# Substitutions in a minibinder against a MarR-type protein

The target is an HTH marR-type domain-containing protein.

Target sequence: MVAIHHLLYQLHLTDQAITQLFEKKLEISLTRYEILTLLLDNAPCSQVAVQEVLKIDPAALTRHFKLLEERGYVQRSRNPKNQREVLVDVTDHAKGQLLHDPPSYHVDVKKQMEKVLSNDEKRTLSTLLEKLVSGLDQITVEKH

Starting binder sequence: SEASRFVRNLARRLRRMFEESGFDEEFEEIKRKAGVTDEDLEEGDVSSKVSDFQIAAMKFMFFHLLPD

Co-folded model of the target and the binder:
């Protein structure tokens, strides 16, 4: 018999495995993808505003921007009208990566993922996941 | 505010991306699940629920809207 807490942990591990697989193939973390997506329509903009919208720890955000700058995805500069403010802009390289079709290796990953489960297994899992999400959403949490 | 403009612009981009890929229903489901209304997004509400919605929508895009 499979206890529910074990099953929920397996779902967590599955999410981590999927995220890591895509991050390795795309060579960009999910969090950095989120940052760049926000910047596409808002750059040049302050680093503080990004922190406020995404609720990212300031030290972690600074580290992400440093890595993005090293990879050629963003450029940082001081605001000429406010030297205490750091402005972040997105590069043409980043726009190309986010707005164009993914590299062919991404296609191969999806093809390999399709082979992990049979069509019947995928259908059953999808039904069970929908049932689980719906049931969890109906649970009320009361404070006493 | 600058953050409020960011919220409005990101919401608009996410809606466009979902609509162009045929995931309109998923956009509305993620929004409903986060307790976020269209008014929240149009006004650029900078709140935890809107942040949670936008992060979930971007995570969906990361895994489901990227072309084969």
């Amino acid at each position: 018999m499979v206890a529910i807490h074990h099953l929920l942990y397996q779902l967590h591990l599955t999410d981590q495995a999927i995220t890591q697989l895509f991050e390795k193939k795309l060579e960009i973390s999910l969090t950095r993808y989120e940052i760049l997506t926000l910047l596409l329509d808002n750059a040049p903009c302050s680093q503080v505003a990004v922190q406020e919208v995404l609720k990212i720890d300031p030290a972690a955000l600074t580290r992400h921007f440093k890595l993005l700058e090293e990879r050629g995805y963003v450029q940082r500069s001081r605001n000429p009208k406010n030297q205490r403010e750091v402005l972040v802009d997105v590069t043409d390289h980043a726009k190309g990566q986010l707005l164009h079709d993914p590299p062919s290796y991404h296609v191969d990953v999806k093809k390999q993922m399709e082979k992990v489960l049979s069509n019947d297994e995928k259908r059953t899992l999808s039904t069970l996941l929908e049932k689980l999400v719906s049931g969890l959403d109906q649970i009320t949490v009361e404070k006493h | 505010s600058e953050a409020s403009r960011f919220v409005r612009n990101l919401a608009r981009r996410l809606r466009r991306m979902f609509e162009e890929s045929g995931f309109d229903e998923e956009f509305e489901e993620i929004k409903r699940k986060a307790g976020v209304t269209d008014e929240d997004l149009e006004e650029g509400d900078v709140s935890s629920k809107v942040s949670d919605f936008q992060i979930a929508a971007m995570k969906f895009m990361f895994f489901h809207l990227l072309p084969d």

All structures and outcomes here come from computed models of the complex, not from measurements.

## 1. What does L66A do in the binder's fourth helix?

Prediction: The mutant is a better predicted binder than the start and becomes the incumbent, the design that subsequent substitutions build on. Alanine trades leucine's contact with target H106 for one with K25 and keeps the backbone hydrogen bond to K110. Binder F62 now reaches target S29, and binder L65 reaches target L26 and Y33, so the smaller side chain may let the helix settle closer.

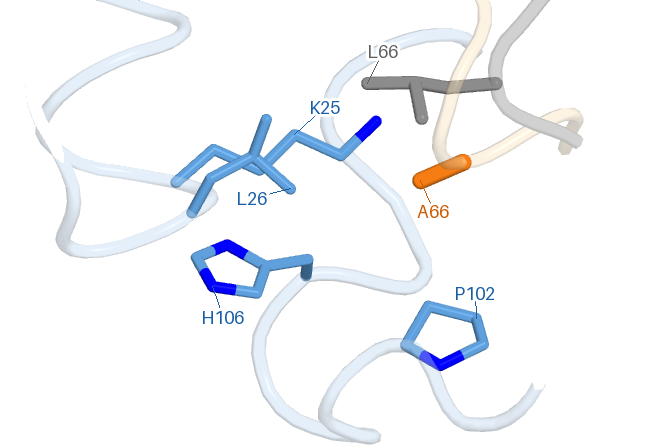
L66A near target K25, L26, P102 and H106, with the old side chain gray, the new one orange and target residues blue. The close-ups each come from a single predicted structure, whose polar contacts are dashed; the discussion ignores those that don't recur across predictions.

## 2. How does the neighboring substitution L65R fare?

Prediction: Predicted binding is greatly reduced, and the incumbent stays. Leucine lies against target L26 and Y33, whereas the mutant cannot be placed reliably. In this version of the binder, a charged group may have no good way to replace those hydrophobic contacts.

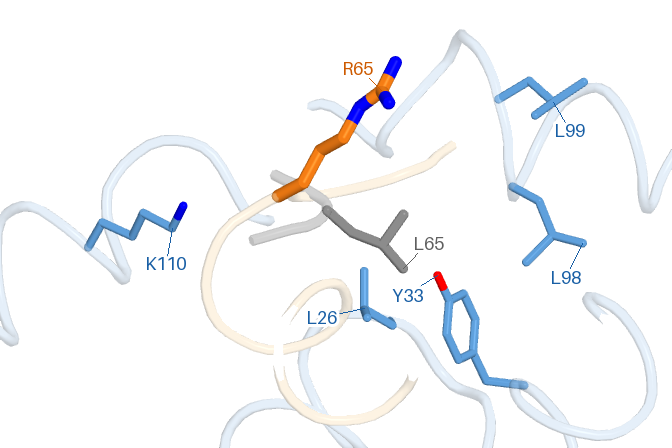
L65R overlaid on the earlier pose, with target L26, Y33, L98, L99 and K110.

## 3. What follows from R13V/R16L in helix 1?

Prediction: The pair brings a large predicted loss and is dropped. Binder R13 rests on target L40 and D41 and forms a salt bridge with D41, while binder R16 has no stable partner. No dependable complex emerges. Losing the salt bridge is a plausible cause, but neither substitution is tested alone.

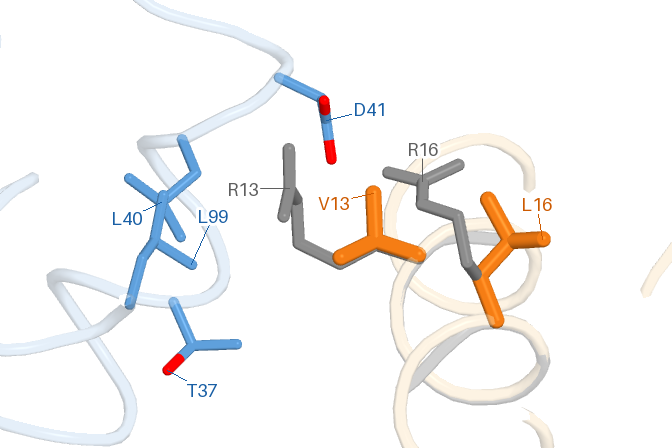
R13V/R16L overlaid on the earlier pose, with target T37, L40, D41 and L99.

## 4. What if A66Y puts a ring near the end of helix 4?

Prediction: This mutant underperforms in silico, so alanine stays. Tyrosine only grazes target F22 and M113, giving up the K25 contact and the backbone hydrogen bond to K110. Its bulk probably keeps the end of the helix from seating closely.

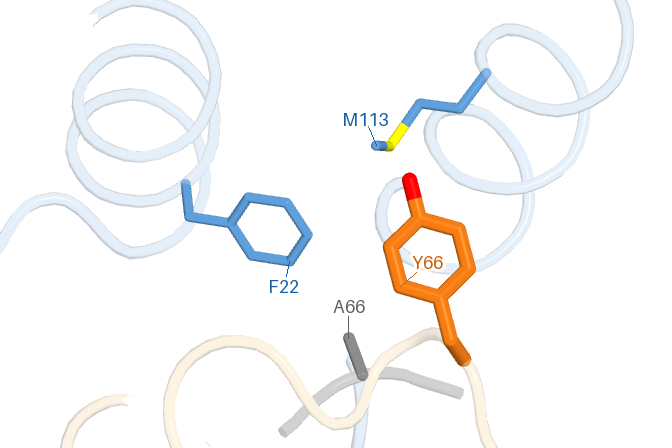
A66Y with target F22 and M113, the old binder overlaid on the new pose.

## 5. How does helix 4 respond to M58F?

Prediction: By the model, the mutant is far less likely to bind, and it is set aside. Methionine fits against target E34 and T37, but with phenylalanine the binder's placement is uncertain. Both are hydrophobic, which suggests that the site needs a flexible chain more than a rigid ring.

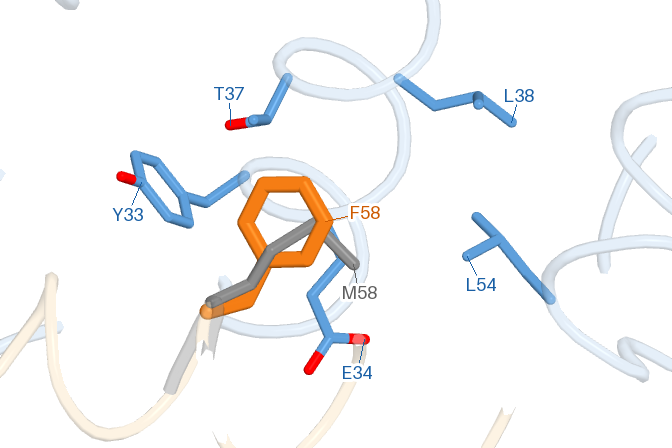
M58F overlaid on the earlier pose, with target Y33, E34, T37, L38 and L54.

## 6. What happens when I55K adds a charge to helix 4?

Prediction: Predicted binding is greatly improved, and the mutant becomes the incumbent. Isoleucine only brushes target E34 and L54. Lysine lies along L54 and hydrogen bonds to its backbone. The likely advantage is reach: a long hydrocarbon stem supplies packing and carries a polar tip to the target.

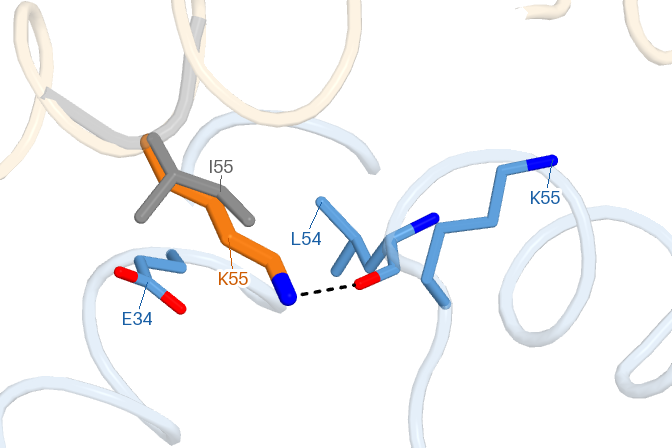
Binder I55K with target E34, L54 and K55.

## 7. Does P67N matter at the end of helix 4?

Prediction: Predicted binding is essentially unchanged, and proline stays. Its faint contacts with target H106 and K110 disappear with asparagine, while distant binder E2 gains a hydrogen bond to target S46. Neither residue seems to contribute much at position 67.

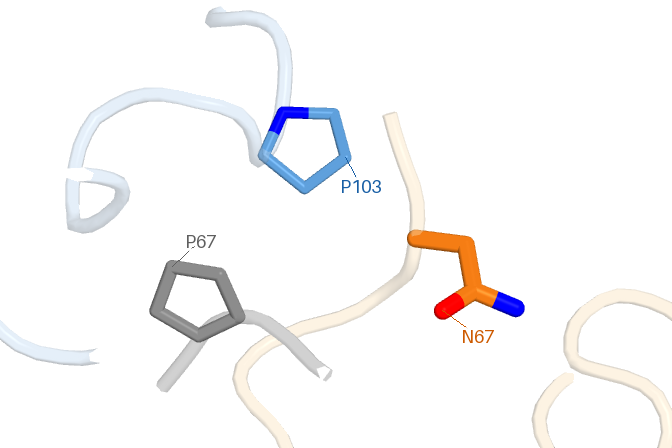
P67N with target P103, the old binder overlaid on the new pose.

## 8. What does the shorter side chain of K55N do?

Prediction: The mutant is a much poorer predicted binder, so lysine is retained. Asparagine loses both interactions with target L54 and only skims E34. Binder S51 also loses its hydrogen bond to the backbone of target V53, though binder E2 gains one to target S46. Polarity without length appears insufficient here.

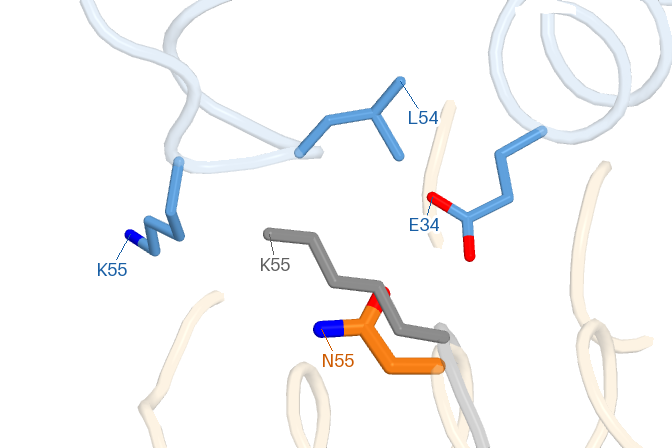
Binder K55N with target E34, L54 and K55.

## 9. How does N9T fare in helix 1?

Prediction: It gives a large predicted loss and is discarded. Asparagine hydrogen bonds to target N42, and the threonine mutant has no trustworthy bound arrangement. Threonine branches close to the backbone, and its hydroxyl may not reach where the amide does.

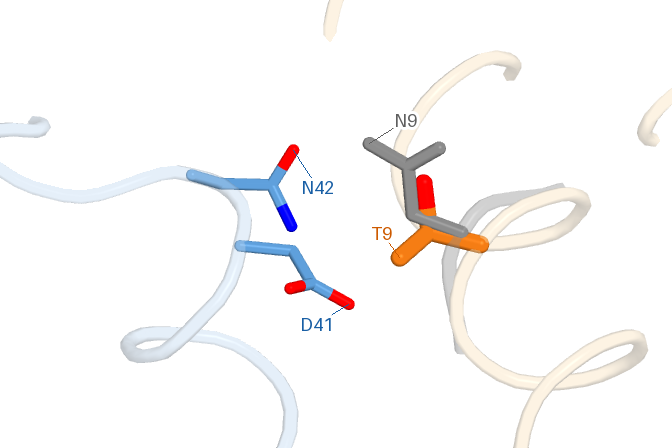
N9T with target D41 and N42.

## 10. What comes of R13Y/A66L, in helices 1 and 4?

Prediction: The mutant underperforms badly in silico, leaving the incumbent in place. Tyrosine cannot reproduce arginine's salt bridge to target D41, and leucine restores bulk where alanine now lightly touches target F22 and H106. The complex is too uncertain to interpret, and either substitution could contribute.

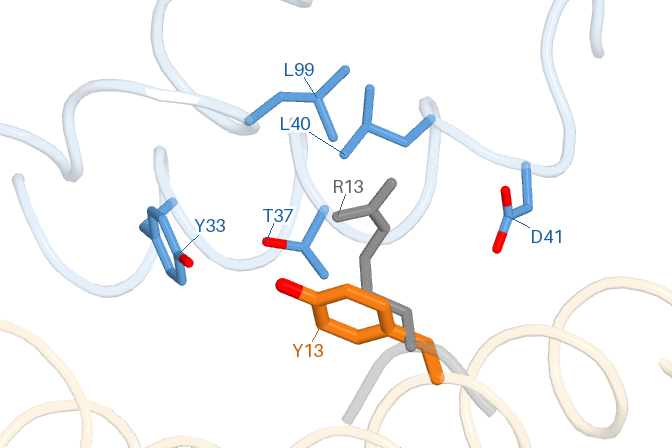
R13Y with target Y33, T37, L40, D41 and L99.

## 11. What does P67L do at the end of helix 4?

Prediction: By the model, this mutant is more likely to bind, and it takes over as incumbent. Proline hardly meets target H106 and K110, whereas leucine nestles against F22 and K110. Binder A66 gains a backbone hydrogen bond to target K25, although binder F63 loses target T19. Added hydrophobic packing would explain why leucine helps where asparagine does not.

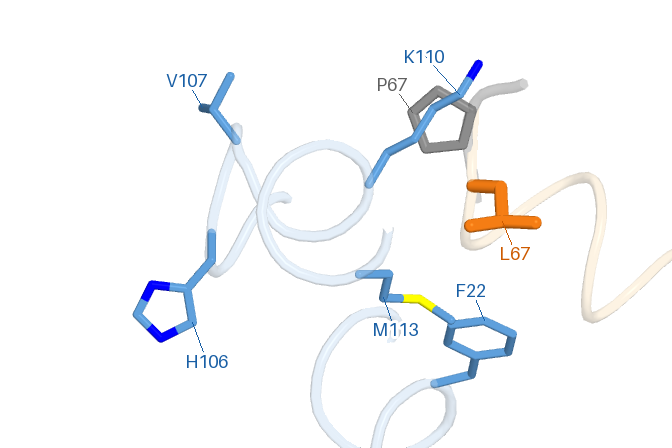
P67L with target F22, H106, V107, K110 and M113.

## 12. How does the branched side chain of M58V compare?

Prediction: Predicted binding is reduced, so methionine stays. Valine keeps target E34 but exchanges T37 for Y33. Binder S51 loses its hydrogen bond to target V53, and binder K55 its packing against target L54. As with phenylalanine, hydrophobicity seems no substitute for methionine's shape.

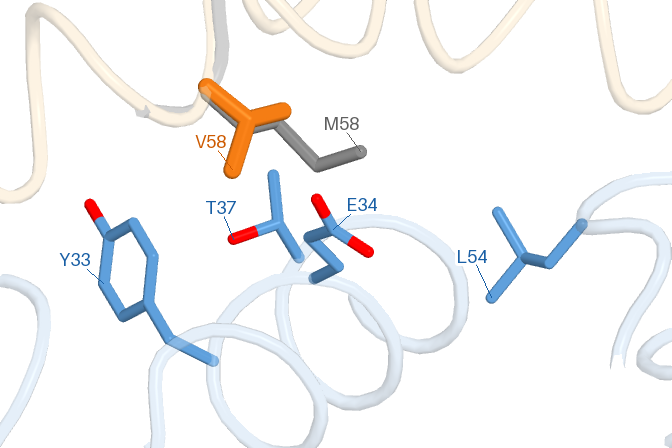
M58V with target Y33, E34, T37 and L54.

## 13. What is the effect of S48Q/K55Y in helix 4?

Prediction: The mutant roughly matches the incumbent in silico and is not adopted. Binder residue 48 stays in marginal contact with target K55. Tyrosine leaves target L54 to lie against L30 and E34, and binder S51 loses its hydrogen bond to target V53. The new packing may offset the lost bonds, though a contribution from S48Q cannot be excluded.

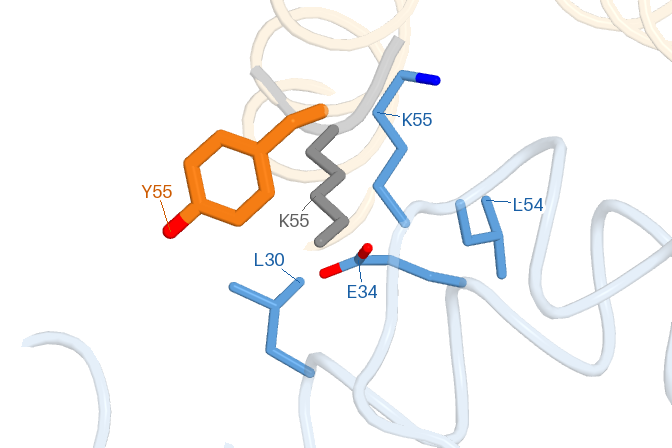
Binder K55Y with target L30, E34, L54 and K55.

## 14. What about K59Y/M61L, further along that helix?

Prediction: The result is a large predicted loss, and neither is kept. Binder K59 forms a salt bridge with target D15 and leans on L30, while tyrosine offers only a hydrogen bond to D15. M61L removes a slight contact with target Y33. The missing charge pair is the likelier cause, but it is not isolated.

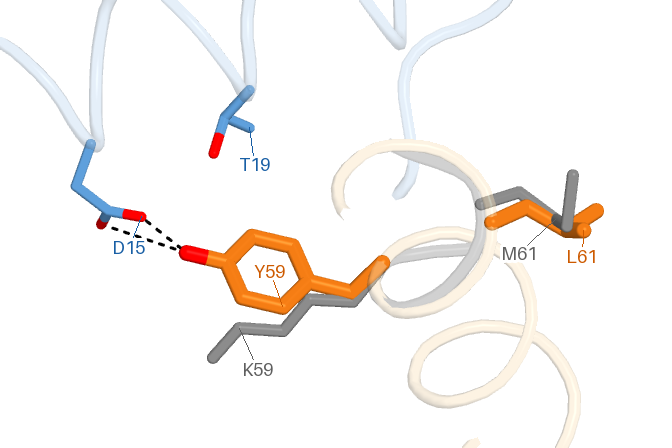
K59Y/M61L with target D15 and T19, the old binder overlaid on the new pose.

## 15. How does helix 1 respond to F6Q/R13L?

Prediction: This is a far poorer predicted binder, and the incumbent stands. Binder F6 covers target N42, C45, A49 and V53, and binder R13 pairs with target D41. The mutant finds no convincing placement, perhaps because it removes both a hydrophobic anchor and a salt bridge.

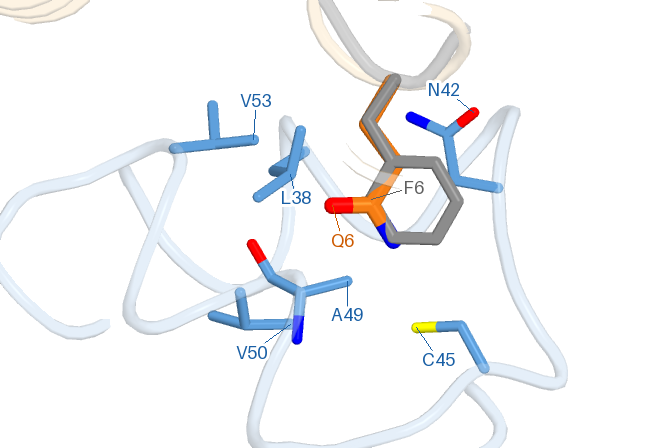
F6Q overlaid on the earlier pose, with target L38, N42, C45, A49, V50 and V53.

## 16. What if N9R lengthens the side chain at position 9?

Prediction: Predicted binding is sharply reduced, so asparagine remains. Arginine loses the hydrogen bond to target N42 without finding another lasting partner, and binder L65 loses target L26. Together with N9T, this suggests a specific need for asparagine's size and amide group.

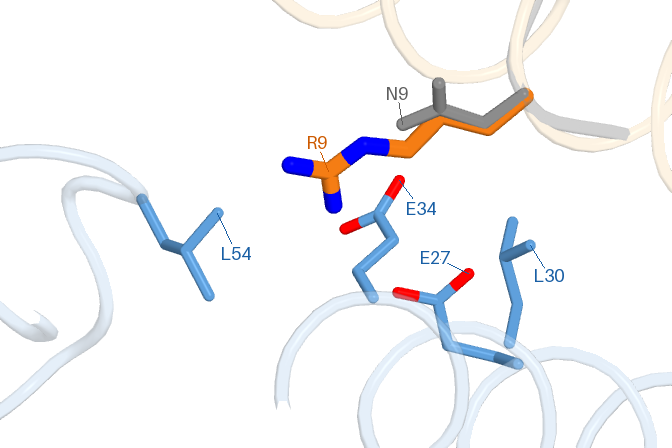
N9R with target E27, L30, E34 and L54, the old binder overlaid on the new pose.

## 17. What does F6I/D40E do in helices 1 and 3?

Prediction: There is no clear predicted gain or loss, and the incumbent is kept. Isoleucine preserves phenylalanine's contacts and adds target L38, while binder E2 gains contact with target C45 and hydrogen bonds to S46. Binder residue 40 has no steady partner in either form. Position 6 apparently accepts a nonaromatic hydrophobic residue.

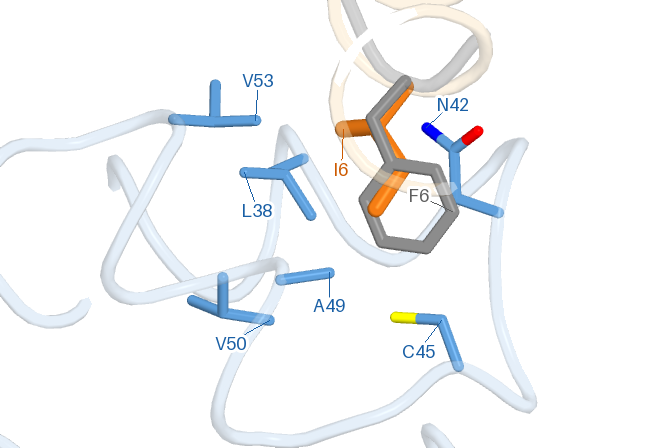
F6I with target L38, N42, C45, A49, V50 and V53.

## 18. Does S47D matter in the loop before helix 4?

Prediction: Predicted binding is about the same, and serine stays. Both residues sit at the fringe of target K55. Despite its complementary charge, aspartate forms no salt bridge there.

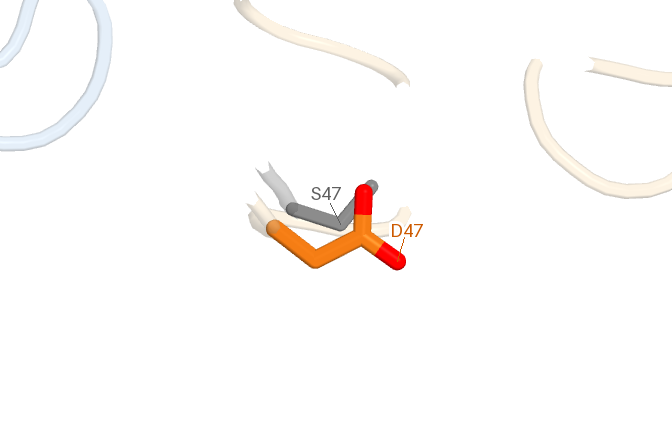
S47D, with no target residue near enough to draw.

## 19. What comes of K33R/L65R, in helices 2 and 4?

Prediction: The mutant outperforms the incumbent in silico and replaces it. Binder R33 keeps lysine's salt bridge to target D137. Where binder L65 touches target L26 and P102, arginine lies against L26 and L98 and hydrogen bonds to the backbones of Q97, L98 and H100.

Arginine's several hydrogen bond donors suit exposed backbone carbonyls, but neither substitution can take sole credit. L65R is a large predicted loss in mutant 2, which lacks K33R, I55K and P67L, so its effect seems to depend on the surrounding sequence.

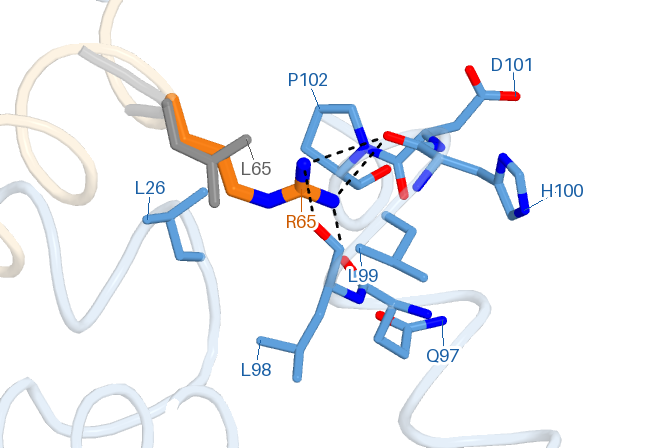
L65R with target L26, Q97, L98, L99, H100, D101 and P102.

## Which design ranks highest?

Mutant 19, carrying K33R/I55K/L65R/L66A/P67L, is a far better predicted binder than the start, and its interface is modelled with confidence.

Final sequence: SEASRFVRNLARRLRRMFEESGFDEEFEEIKRRAGVTDEDLEEGDVSSKVSDFQKAAMKFMFFHRALD

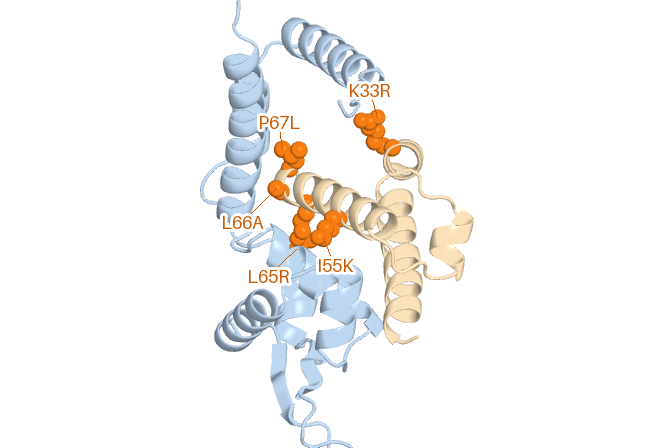
The final complex, with the target pale blue, the binder pale orange and side chains that differ from the start as orange spheres.

## What does this target want from a binder?

On binder helix 1, the predictions favor a hydrophobic residue at position 6 against target C45 and A49, and asparagine at 9 for target N42. They also favor keeping arginine at 13 for target D41, although it is only ever replaced alongside another residue.

On helix 4, they favor a far-reaching side chain at 55, such as lysine bonding to the backbone of target L54, flexible methionine at 58, and probably lysine at 59 for target D15. Binder F62 and F63 cover the surface around target F22 but are never varied. The helix end does best with small alanine at 66 and hydrophobic leucine at 67. Arginine at 65 is favored only in the company of the other retained substitutions.

The predictions argue against threonine or arginine at 9, short side chains at 55, a ring or branch at 58, bulk at 66, and giving up the salt bridges to target D15 and D41.